# Fitting a helical minibinder to an N-6 DNA methylase

A protein surface that mixes hydrocarbon with charge poses a problem of balance. A binder can gain by covering nonpolar groups, but each polar group it covers gives up contact with water and needs another partner. This site on the N-6 DNA methylase from Lactobacillaceae presented such a mixture, with aliphatic and aromatic side chains lying among lysine, arginine and aspartate.

The target sequence, possibly a single domain of the enzyme: MNSKIALICEGSSEQAIMQVLLEHNALKFSKEDLLEDSIIRCRNGRKFAREYLGKTFDFKVNVCRILDSKVENFKIPKEYVSKVNGAPYNFITSPEIEILYILLHGDYQKYTNKYKSQVKPSEFVRQNYNDVSNVKSYNENYNFWDSHFMQLRKVLVQYKSNTKNSGYCIADLLR

The starting minibinder, 81 residues long: SEEEEESEEEKERLLREAKRIMDKIESSSGSSDHVDALFEFLDFMPAYEQGDKDNDKLREHLERLKEAYEEIKRRREERQQ

Predicted structure:
């Protein structure tokens, strides 16, 4: 049975990071394994199914969502369920994917112990670091992480080691 | 204990082998066999890491990955002819 991957990113930062990982061959799969040979931007399961599962094909789709917070309902309508391999997989980087910048700067313990309840990671990054200015921009994230690829891999592994979340995270997709 | 150390050593060996095989699979992407094997492995690993270290089941998944790799290798050799 043929299978493909729908790699779904809800935000620009997630998309940029996953694109960098794809281009560096850092994932357990490649662009050719992806539905549409690309990353998909979508937050809504019904919209995803209508736009991407309504086409005629003879493979099944593994749905993989890259998220930076609590899982939203991503319901595949019944008429499309035969086209997917079970429930979506959710790869979470909490509380925001910008925690990766904090890990990079060696400030994860400082942030989580002293600032987590007061300020989001993206705000902490803006206030404390000069090497990234627009932390939500696709282009800024792409350019930053492409030029820091070895560190990106490192901080994803560090995130997995430090998180108390029991589910999947991006490091689970790294080769 | 000595038994726990031997089980942890076997776990580490099997995980290193899984990584080595997955690295080889990636270079030959486009086959659905490795995608299926990947997601079966992803379904298995959380329970393995958090609970019972069932090395027999880990070995079964490694064999699945090896089979997927051999199929990719076979297809690549056919294209080069």
């Amino acid at each position: 049975m043929n299978s493909k991957i729908a790699l779904i990113c809800e935000g620009s930062s997630e998309q940029a990071i996953m694109q960098v990982l794809l281009e560096h061959n850092a994932l357990k799969f490649s662009k050719e394994d992806l539905l549409e040979d690309s990353i998909i931007r979508c937050r809504n399961g019904r919209k995803f199914a209508r736009e991407y599962l309504g086409k005629t094909f003879d493979f099944k789709v593994n749905v993989c969502r890259i998220l930076d917070s609590k899982v939203e309902n991503f319901k595949i309508p019944k008429e499309y369920v035969s086209k997917v391999n079970g429930a979506p997989y959710n790869f979470i980087t909490s509380p925001e994917i910008e925690i990766l910048y904090i890990l990079l700067h060696g400030d994860y313990q400082k942030y989580t112990n002293k600032y987590k309840s007061q300020v989001k990671p993206s705000e902490f990054v803006r206030q404390n670091y000069n090497d990234v200015s627009n932390v939500k921009s696709y282009n800024e994230n792409y350019n930053f992480w492409d030029s820091h690829f070895m560190q990106l891999r490192k901080v994803l592994v560090q995130y997995k080691s430090n998180t108390k979340n029991s589910g999947y995270c991006i490091a689970d997709l790294l080769r | 204990s000595e038994e726990e150390e031997e089980s942890e050593e076997e776990k580490e060996r099997l995980l290193r082998e899984a990584k080595r095989i997955m690295d080889k699979i990636e270079s030959s992407s486009g086959s659905s066999d490795h995608v299926d094997a990947l997601f079966e492995f992803l379904d298995f690993m959380p329970a393995y890491e958090q609970g019972d270290k069932d090395n027999d089941k880990l070995r079964e998944h490694l064999e699945r990955l090896k089979e997927a790799y051999e199929e990719i290798k076979r297809r690549r050799e056919e294209r080069q002819q």

All structures and outcomes here were computed, not measured, and each effect came from comparing predicted interfaces.

At the start, the binder's first helix lay against target Lys28 and Arg175. Its second helix ran from target Ser3 and Asp33, across the strand residues Ile5, Asn62, Cys64 and Tyr89, to the loop bearing Tyr168. Each trial was made on the best design so far and compared with it.

## The connecting loop and the face of the second helix

In trial 1, mutating binder glycine 30 to serine was predicted to make the design bind more strongly. Neither residue kept steady contact with the target from this loop position. Elsewhere, binder Glu26 exchanged its salt bridge with target Arg175 for one with Lys28, and binder Lys19 no longer sat near the like charge of target Arg153. Serine restricts a backbone more than glycine does and may have adjusted the seating of the helices, but no direct contact explained the gain. The mutation was carried forward.

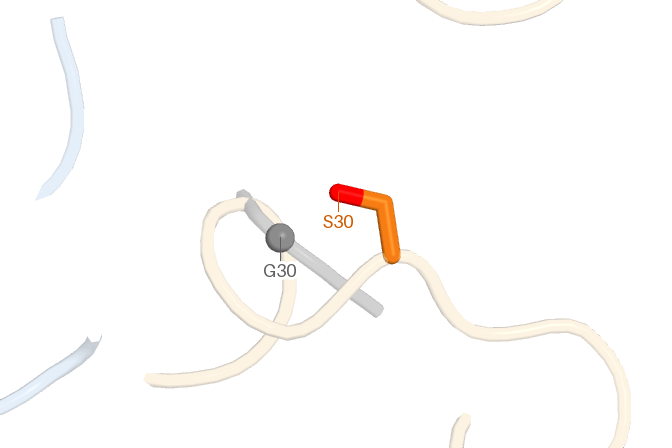
Glycine 30 to serine, with the old binder laid onto the new pose and no target residue near enough to draw; close-ups show old side chains in gray, new ones in orange and target residues in blue. Here and below, any dashes link polar atoms that lie close in one sampled model; the text follows the consensus of the predictions, so the two can differ.

Given leucine 38 to serine and phenylalanine 41 to tyrosine in trial 2, the expected binding was diminished. On the second helix, Ser38 still rested against target Lys28, as leucine had. Phe41 had only grazed that lysine, and Tyr41 found no lasting partner. New hydrogen bonds from binder Ser31 to target Asp33 and from binder Asp43 to target Tyr168 did not rescue the design. A small polar serine probably covered the lysine's hydrocarbon stem poorly, although the pairing left the cause uncertain. Both mutations were dropped.

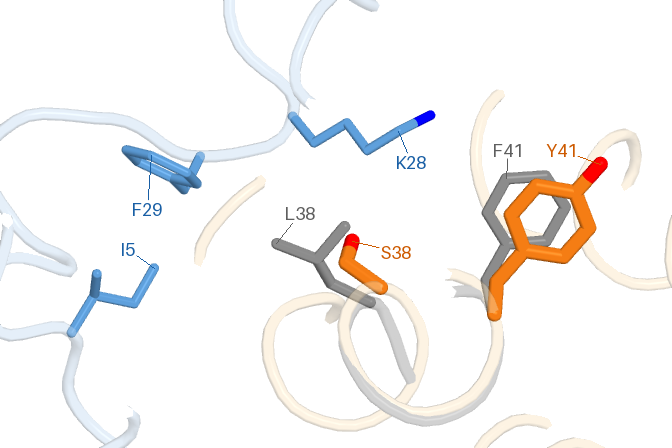
Leucine 38 to serine and phenylalanine 41 to tyrosine, beside target Ile5, Lys28 and Phe29.

Trial 3 combined phenylalanine 39 to tyrosine with proline 46 to isoleucine, and the prediction was far worse binding. Binder Phe39 had lain across target Ile5, Asn62, Cys64 and Tyr89, while Pro46, farther along the second helix, had met target Tyr168. The variant could not be placed reliably, so its contacts were unknown. Burying a hydroxyl group or fitting a branched side chain might each have been costly, but the two could not be separated. Neither mutation was kept.

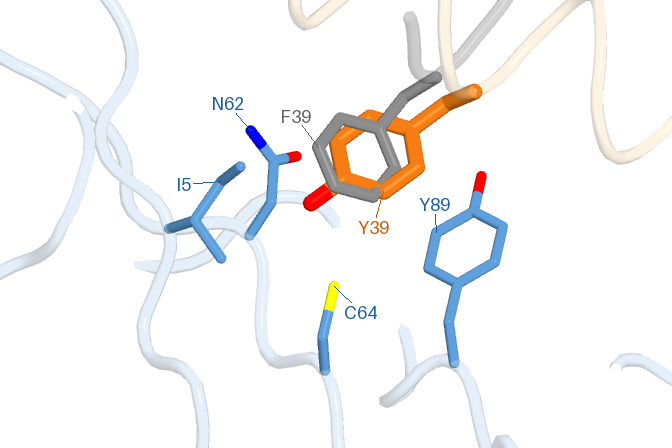
Phenylalanine 39 to tyrosine, with target Ile5, Asn62, Cys64 and Tyr89.

## The polar rim at target Lys28, Arg175 and Ser3

In trial 4, glutamate 26 to leucine with phenylalanine 41 to tyrosine produced tighter modelled binding. On the first helix, Glu26 had leaned on target Lys28 and paired with its charge. Leu26 gave up that salt bridge but touched both Lys28 and Arg175, with a backbone hydrogen bond to the arginine. Binder Tyr41 now settled against Lys28 as well.

Lysine and arginine carry their charges on long stems that can serve as nonpolar surface, which may explain why uncharged partners suited them. Tyrosine 41 had now appeared in both a losing and a winning pair, so its own contribution remained unclear. Both mutations were retained.

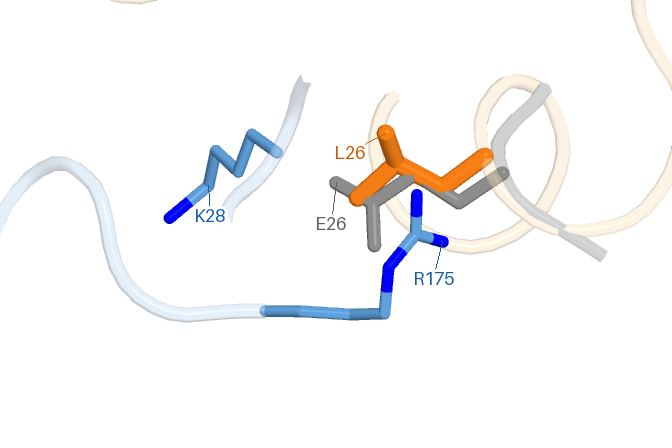
Glutamate 26 to leucine, alongside target Lys28 and Arg175.

When trial 5 changed aspartate 36 to glutamate, the binder was predicted to hold the target just as strongly. Asp36, early in the second helix, had formed a hydrogen bond with target Ser3, whereas the longer glutamate only brushed Met1 and Ser3. That bond apparently contributed little, perhaps because water could replace it. Aspartate stayed.

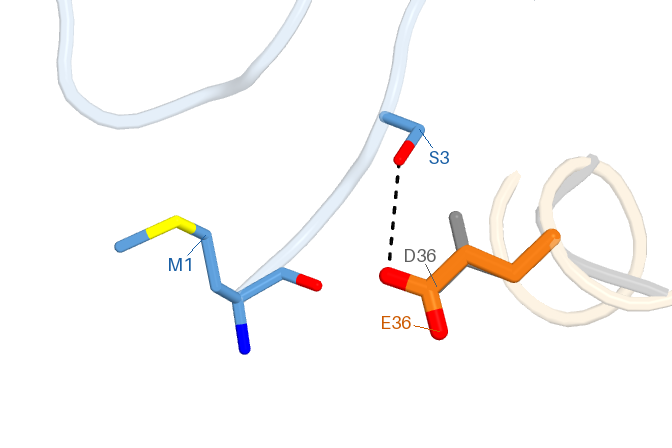
Aspartate 36 to glutamate, near target Met1 and Ser3.

With histidine 34 to arginine in trial 6, expected binding was essentially unaltered. Binder His34 had made a hydrogen bond to the backbone of target Lys28. Arginine instead formed a hydrogen bond with target Ser30 and a salt bridge with target Asp33, but also approached the positive charge of target Arg175. Elsewhere, binder Leu42 gained contact with target Phe91. Attraction and repulsion may have roughly cancelled, and the mutation was not adopted.

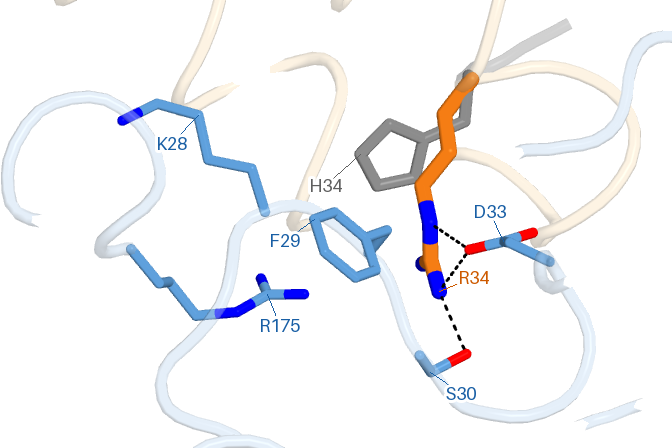
Histidine 34 to arginine, among target Lys28, Phe29, Ser30, Asp33 and Arg175.

## The target's C-terminal stretch, from Gly167 to Arg175

For proline 46 to leucine, in trial 7, the forecast was better binding. Proline had touched only target Tyr168, while leucine reached both Gly167 and Tyr168. Binder Leu42 also met target Asp172, and binder Glu49 formed a salt bridge with target Lys160, though close to the like charge of Asp172. Proline lacks the amide hydrogen that a regular helix uses, so leucine may have improved the second helix as well as covering more of the target loop. This variant became the best design so far.

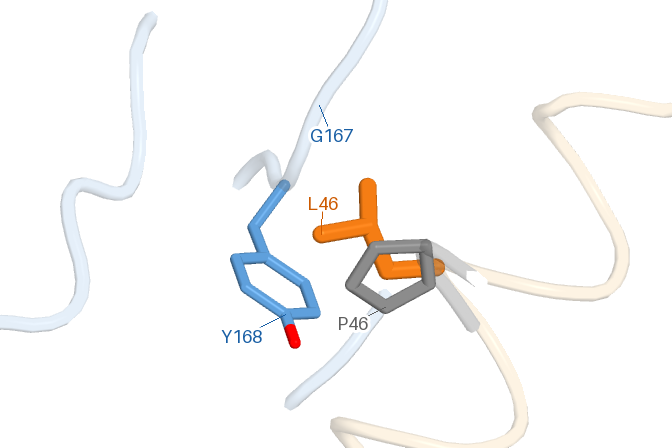
Proline 46 to leucine, next to target Gly167 and Tyr168.

Leucine 26 to phenylalanine, in trial 8, produced looser computed binding. Leucine had spanned target Lys28 and Arg175, but the ring kept only Lys28, and binder Tyr41 lost its own contact with that lysine. Nonpolar character alone seemed insufficient here, and a rigid, flat ring probably fitted the two stems less well. Leucine was kept.

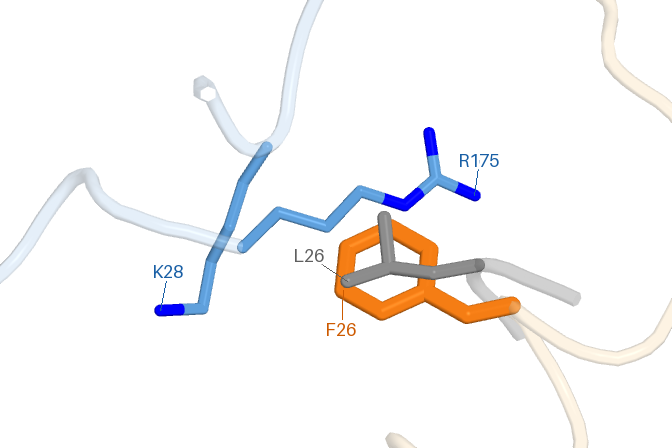
Leucine 26 to phenylalanine, with target Lys28 and Arg175.

## The target's strands and the aromatic cluster

Once trial 9 had changed valine 35 to alanine and leucine 42 to isoleucine, the design was predicted to bind far less strongly. Binder Val35 had covered target Ser3, Ile5 and Asp33, of which alanine reached only Ile5. Binder Leu42 had lain against target Phe91, Tyr168 and Asp172. Isoleucine kept the two rings but lost Asp172 and the backbone hydrogen bond to Tyr168. Binder Leu26 also parted from target Arg175, and new contacts elsewhere, including hydrogen bonds to target Asn85 and Tyr168, did not compensate. Lost bulk at position 35, altered branching at 42, or both could have been responsible. The pair was discarded.

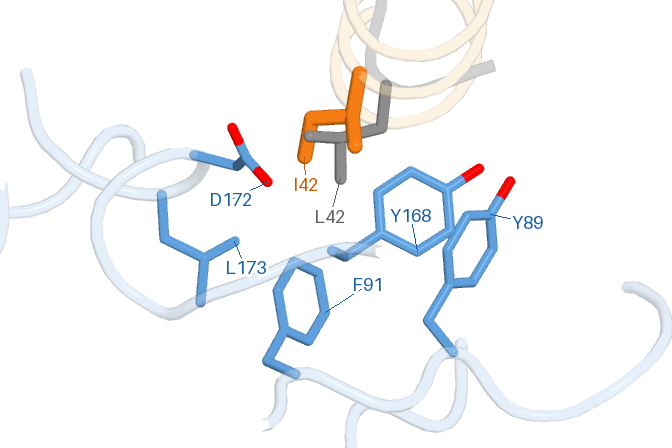
Leucine 42 to isoleucine, among target Tyr89, Phe91, Tyr168, Asp172 and Leu173.

Given phenylalanine 39 to leucine alone in trial 10, expected binding was greatly diminished. Leucine retained target Asn62 and Tyr89 but no longer reached Ile5 or Cys64, and binder Ser32 lost a hydrogen bond to target Asp33. The shorter, forked side chain was presumably a poor match for the strand surface that the ring had covered. Phenylalanine remained.

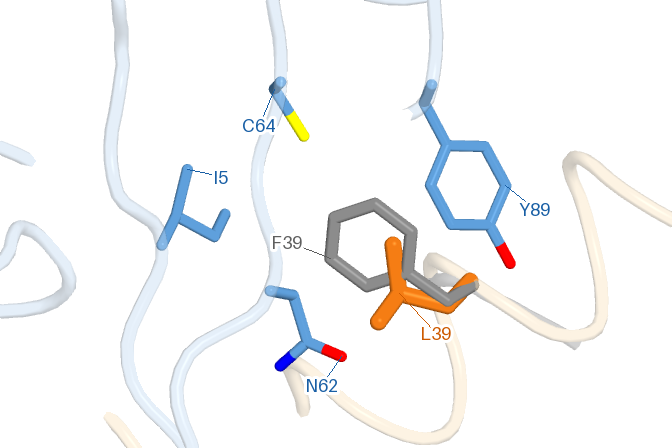
Phenylalanine 39 to leucine, facing target Ile5, Asn62, Cys64 and Tyr89.

The predicted result of leucine 42 to glutamate, in trial 11, was far worse binding. Leucine had nestled against target Phe91, Tyr168 and Asp172, but with glutamate no dependable arrangement of the complex emerged. In the earlier pose, a carboxylate here would probably have had to shed water beside two aromatic rings while facing another negative charge. The mutation was rejected.

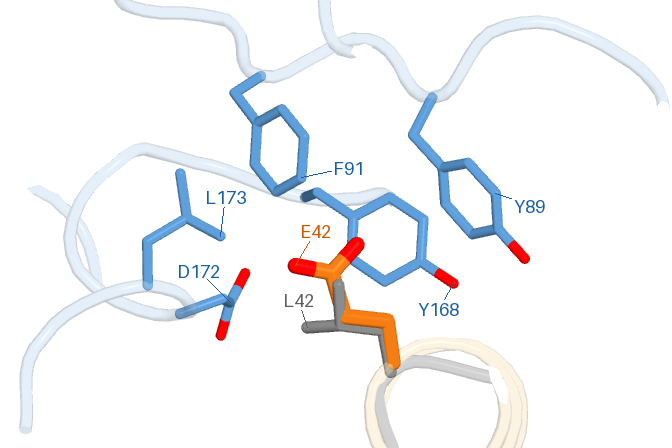
Leucine 42 to glutamate, with the variant laid onto the earlier design's pose beside target Tyr89, Phe91, Tyr168, Asp172 and Leu173.

In trial 12, tyrosine 41 to tryptophan with leucine 42 to tyrosine gave looser modelled binding. Binder Tyr42 kept target Phe91 and Tyr168, added Tyr89 and Leu173, and formed a hydrogen bond to the backbone of Asp172. Trp41, however, left target Lys28 and merely skimmed Tyr168. Although the binder gained a few other contacts, its Leu26 lost target Arg175 and its Glu49 lost target Lys160. The larger rings may have shifted the binder, trading local contact for a poorer overall fit. Neither was carried forward.

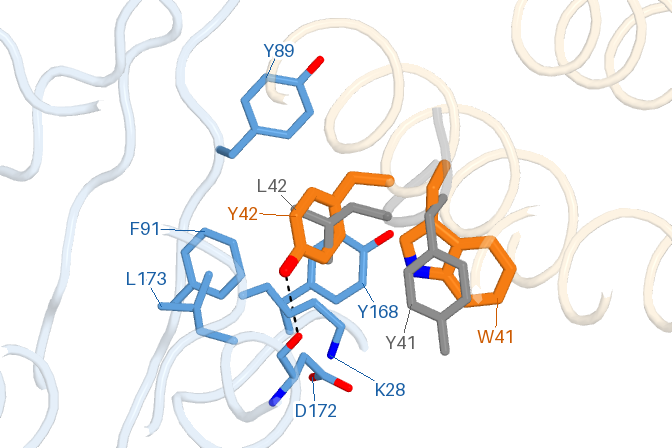
Leucine 42 to tyrosine and tyrosine 41 to tryptophan, with target Lys28, Tyr89, Phe91, Tyr168, Asp172 and Leu173.

After aspartate 36 to isoleucine and phenylalanine 39 to methionine in trial 13, the design was predicted to bind about as strongly. Binder Ile36 replaced the hydrogen bond to target Ser3 with simple packing. Met39 touched target Asn62 and Tyr89 but missed Ile5 and Cys64, just as leucine had, so those missing contacts alone could not explain the large loss in trial 10. Flexible methionine may have adapted better, or Ile36 and a new contact between binder Leu42 and target Tyr89 may have compensated. The best design so far was left unchanged.

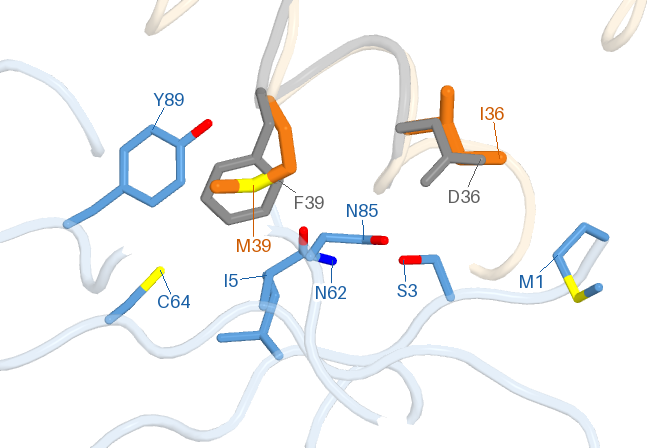
Phenylalanine 39 to methionine and aspartate 36 to isoleucine, with target residues including Ser3, Ile5, Asn62, Cys64 and Tyr89.

## The margins of the second helix

Trial 14 repeated aspartate 36 to glutamate, now with Leu46 in the binder, and expected binding was again about the same. The hydrogen bond to target Ser3 disappeared, and glutamate found no regular partner. This supported the inference that the bond was dispensable. Aspartate was left in place.

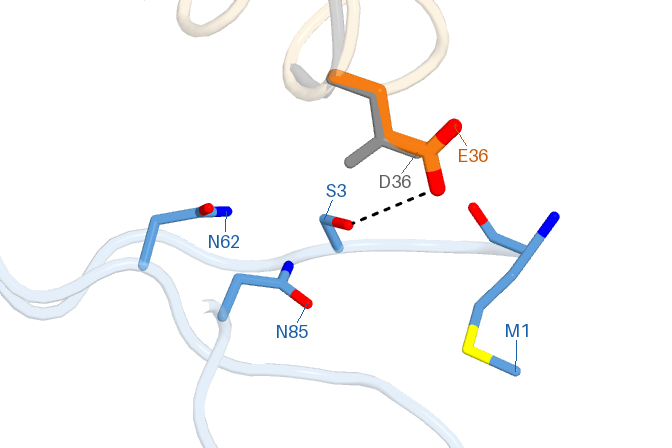
Aspartate 36 to glutamate, with target Met1, Ser3, Asn62 and Asn85.

For serine 32 to glycine with glutamate 49 to isoleucine, in trial 15, the prediction was better binding. In the binder's loop, Gly32 surrendered a hydrogen bond to target Asp33 and made only glancing contact with it and Asn2. Glu49 had been attracted by target Lys160 while lying near the like charge of Asp172. Isoleucine shed both interactions and rested on target Ser166 and Gly167, while binder Leu42 exchanged target Asp172 for Tyr89. Neutral packing may have served better than conflicting charges, though a more pliable loop could also have helped. Both mutations were kept.

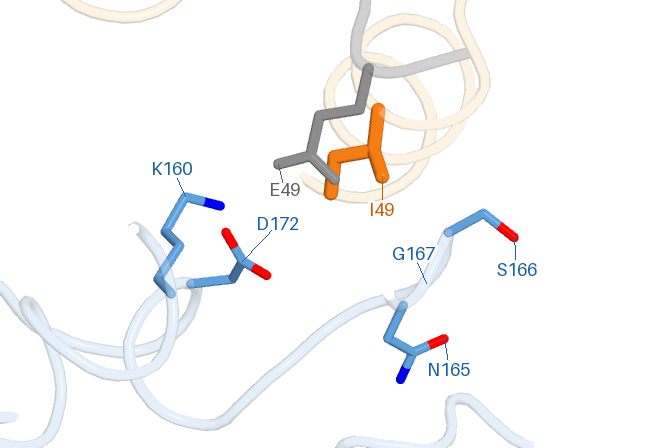
Glutamate 49 to isoleucine, near target Lys160, Asn165, Ser166, Gly167 and Asp172.

## The interface as a whole

The best design overall came from trial 15: SEEEEESEEEKERLLREAKRIMDKILSSSSSGDHVDALFEYLDFMLAYIQGDKDNDKLREHLERLKEAYEEIKRRREERQQ

It differed from the start by Leu26, Ser30, Gly32, Tyr41, Leu46 and Ile49. Its interface was modelled with confidence, and its predicted binding was far better than that of the starting design.

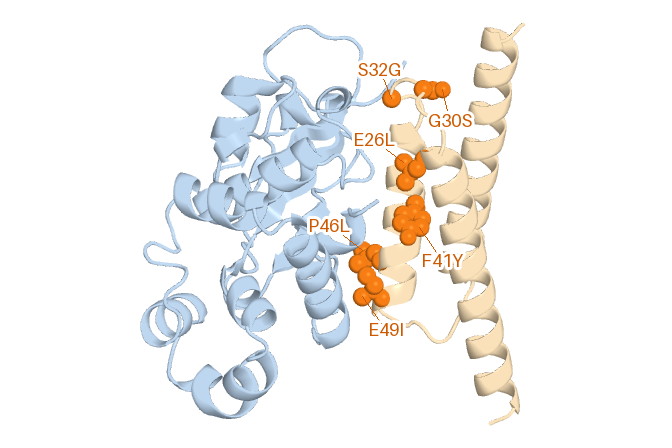
The whole final complex, with the target in pale blue, the binder in pale orange and the side chains that differ from the start as orange spheres.

The predictions favored a largely nonpolar stripe along the binder's second helix. At its center, Phe39 covered the target's strands and Leu42 met target Tyr89, Phe91 and Tyr168, flanked by binder Val35 and a hydrogen bond from Asp43 to target Tyr89. Leucine at 39 and glutamate at 42 were each strongly disfavored, while methionine at 39 was tolerated alongside Ile36. Pairs of mutations that shrank position 35 or 38, or enlarged 41 and 42 together, also fared worse, as did Tyr39 with Ile46.

Around this center, the favored designs placed Leu46 and Ile49 on the target loop from Ser166 to Tyr168, and gathered Met22, Leu26, Leu38 and Tyr41 around target Lys28, with leucine preferred to phenylalanine at 26. The binder's loop did better with serine than glycine at 30, whereas exchanging polar contacts at 34 and 36 made little difference. On the whole, the predictions favored uncharged side chains of well-matched shape over added salt bridges or sheer bulk, even beside the target's charged residues.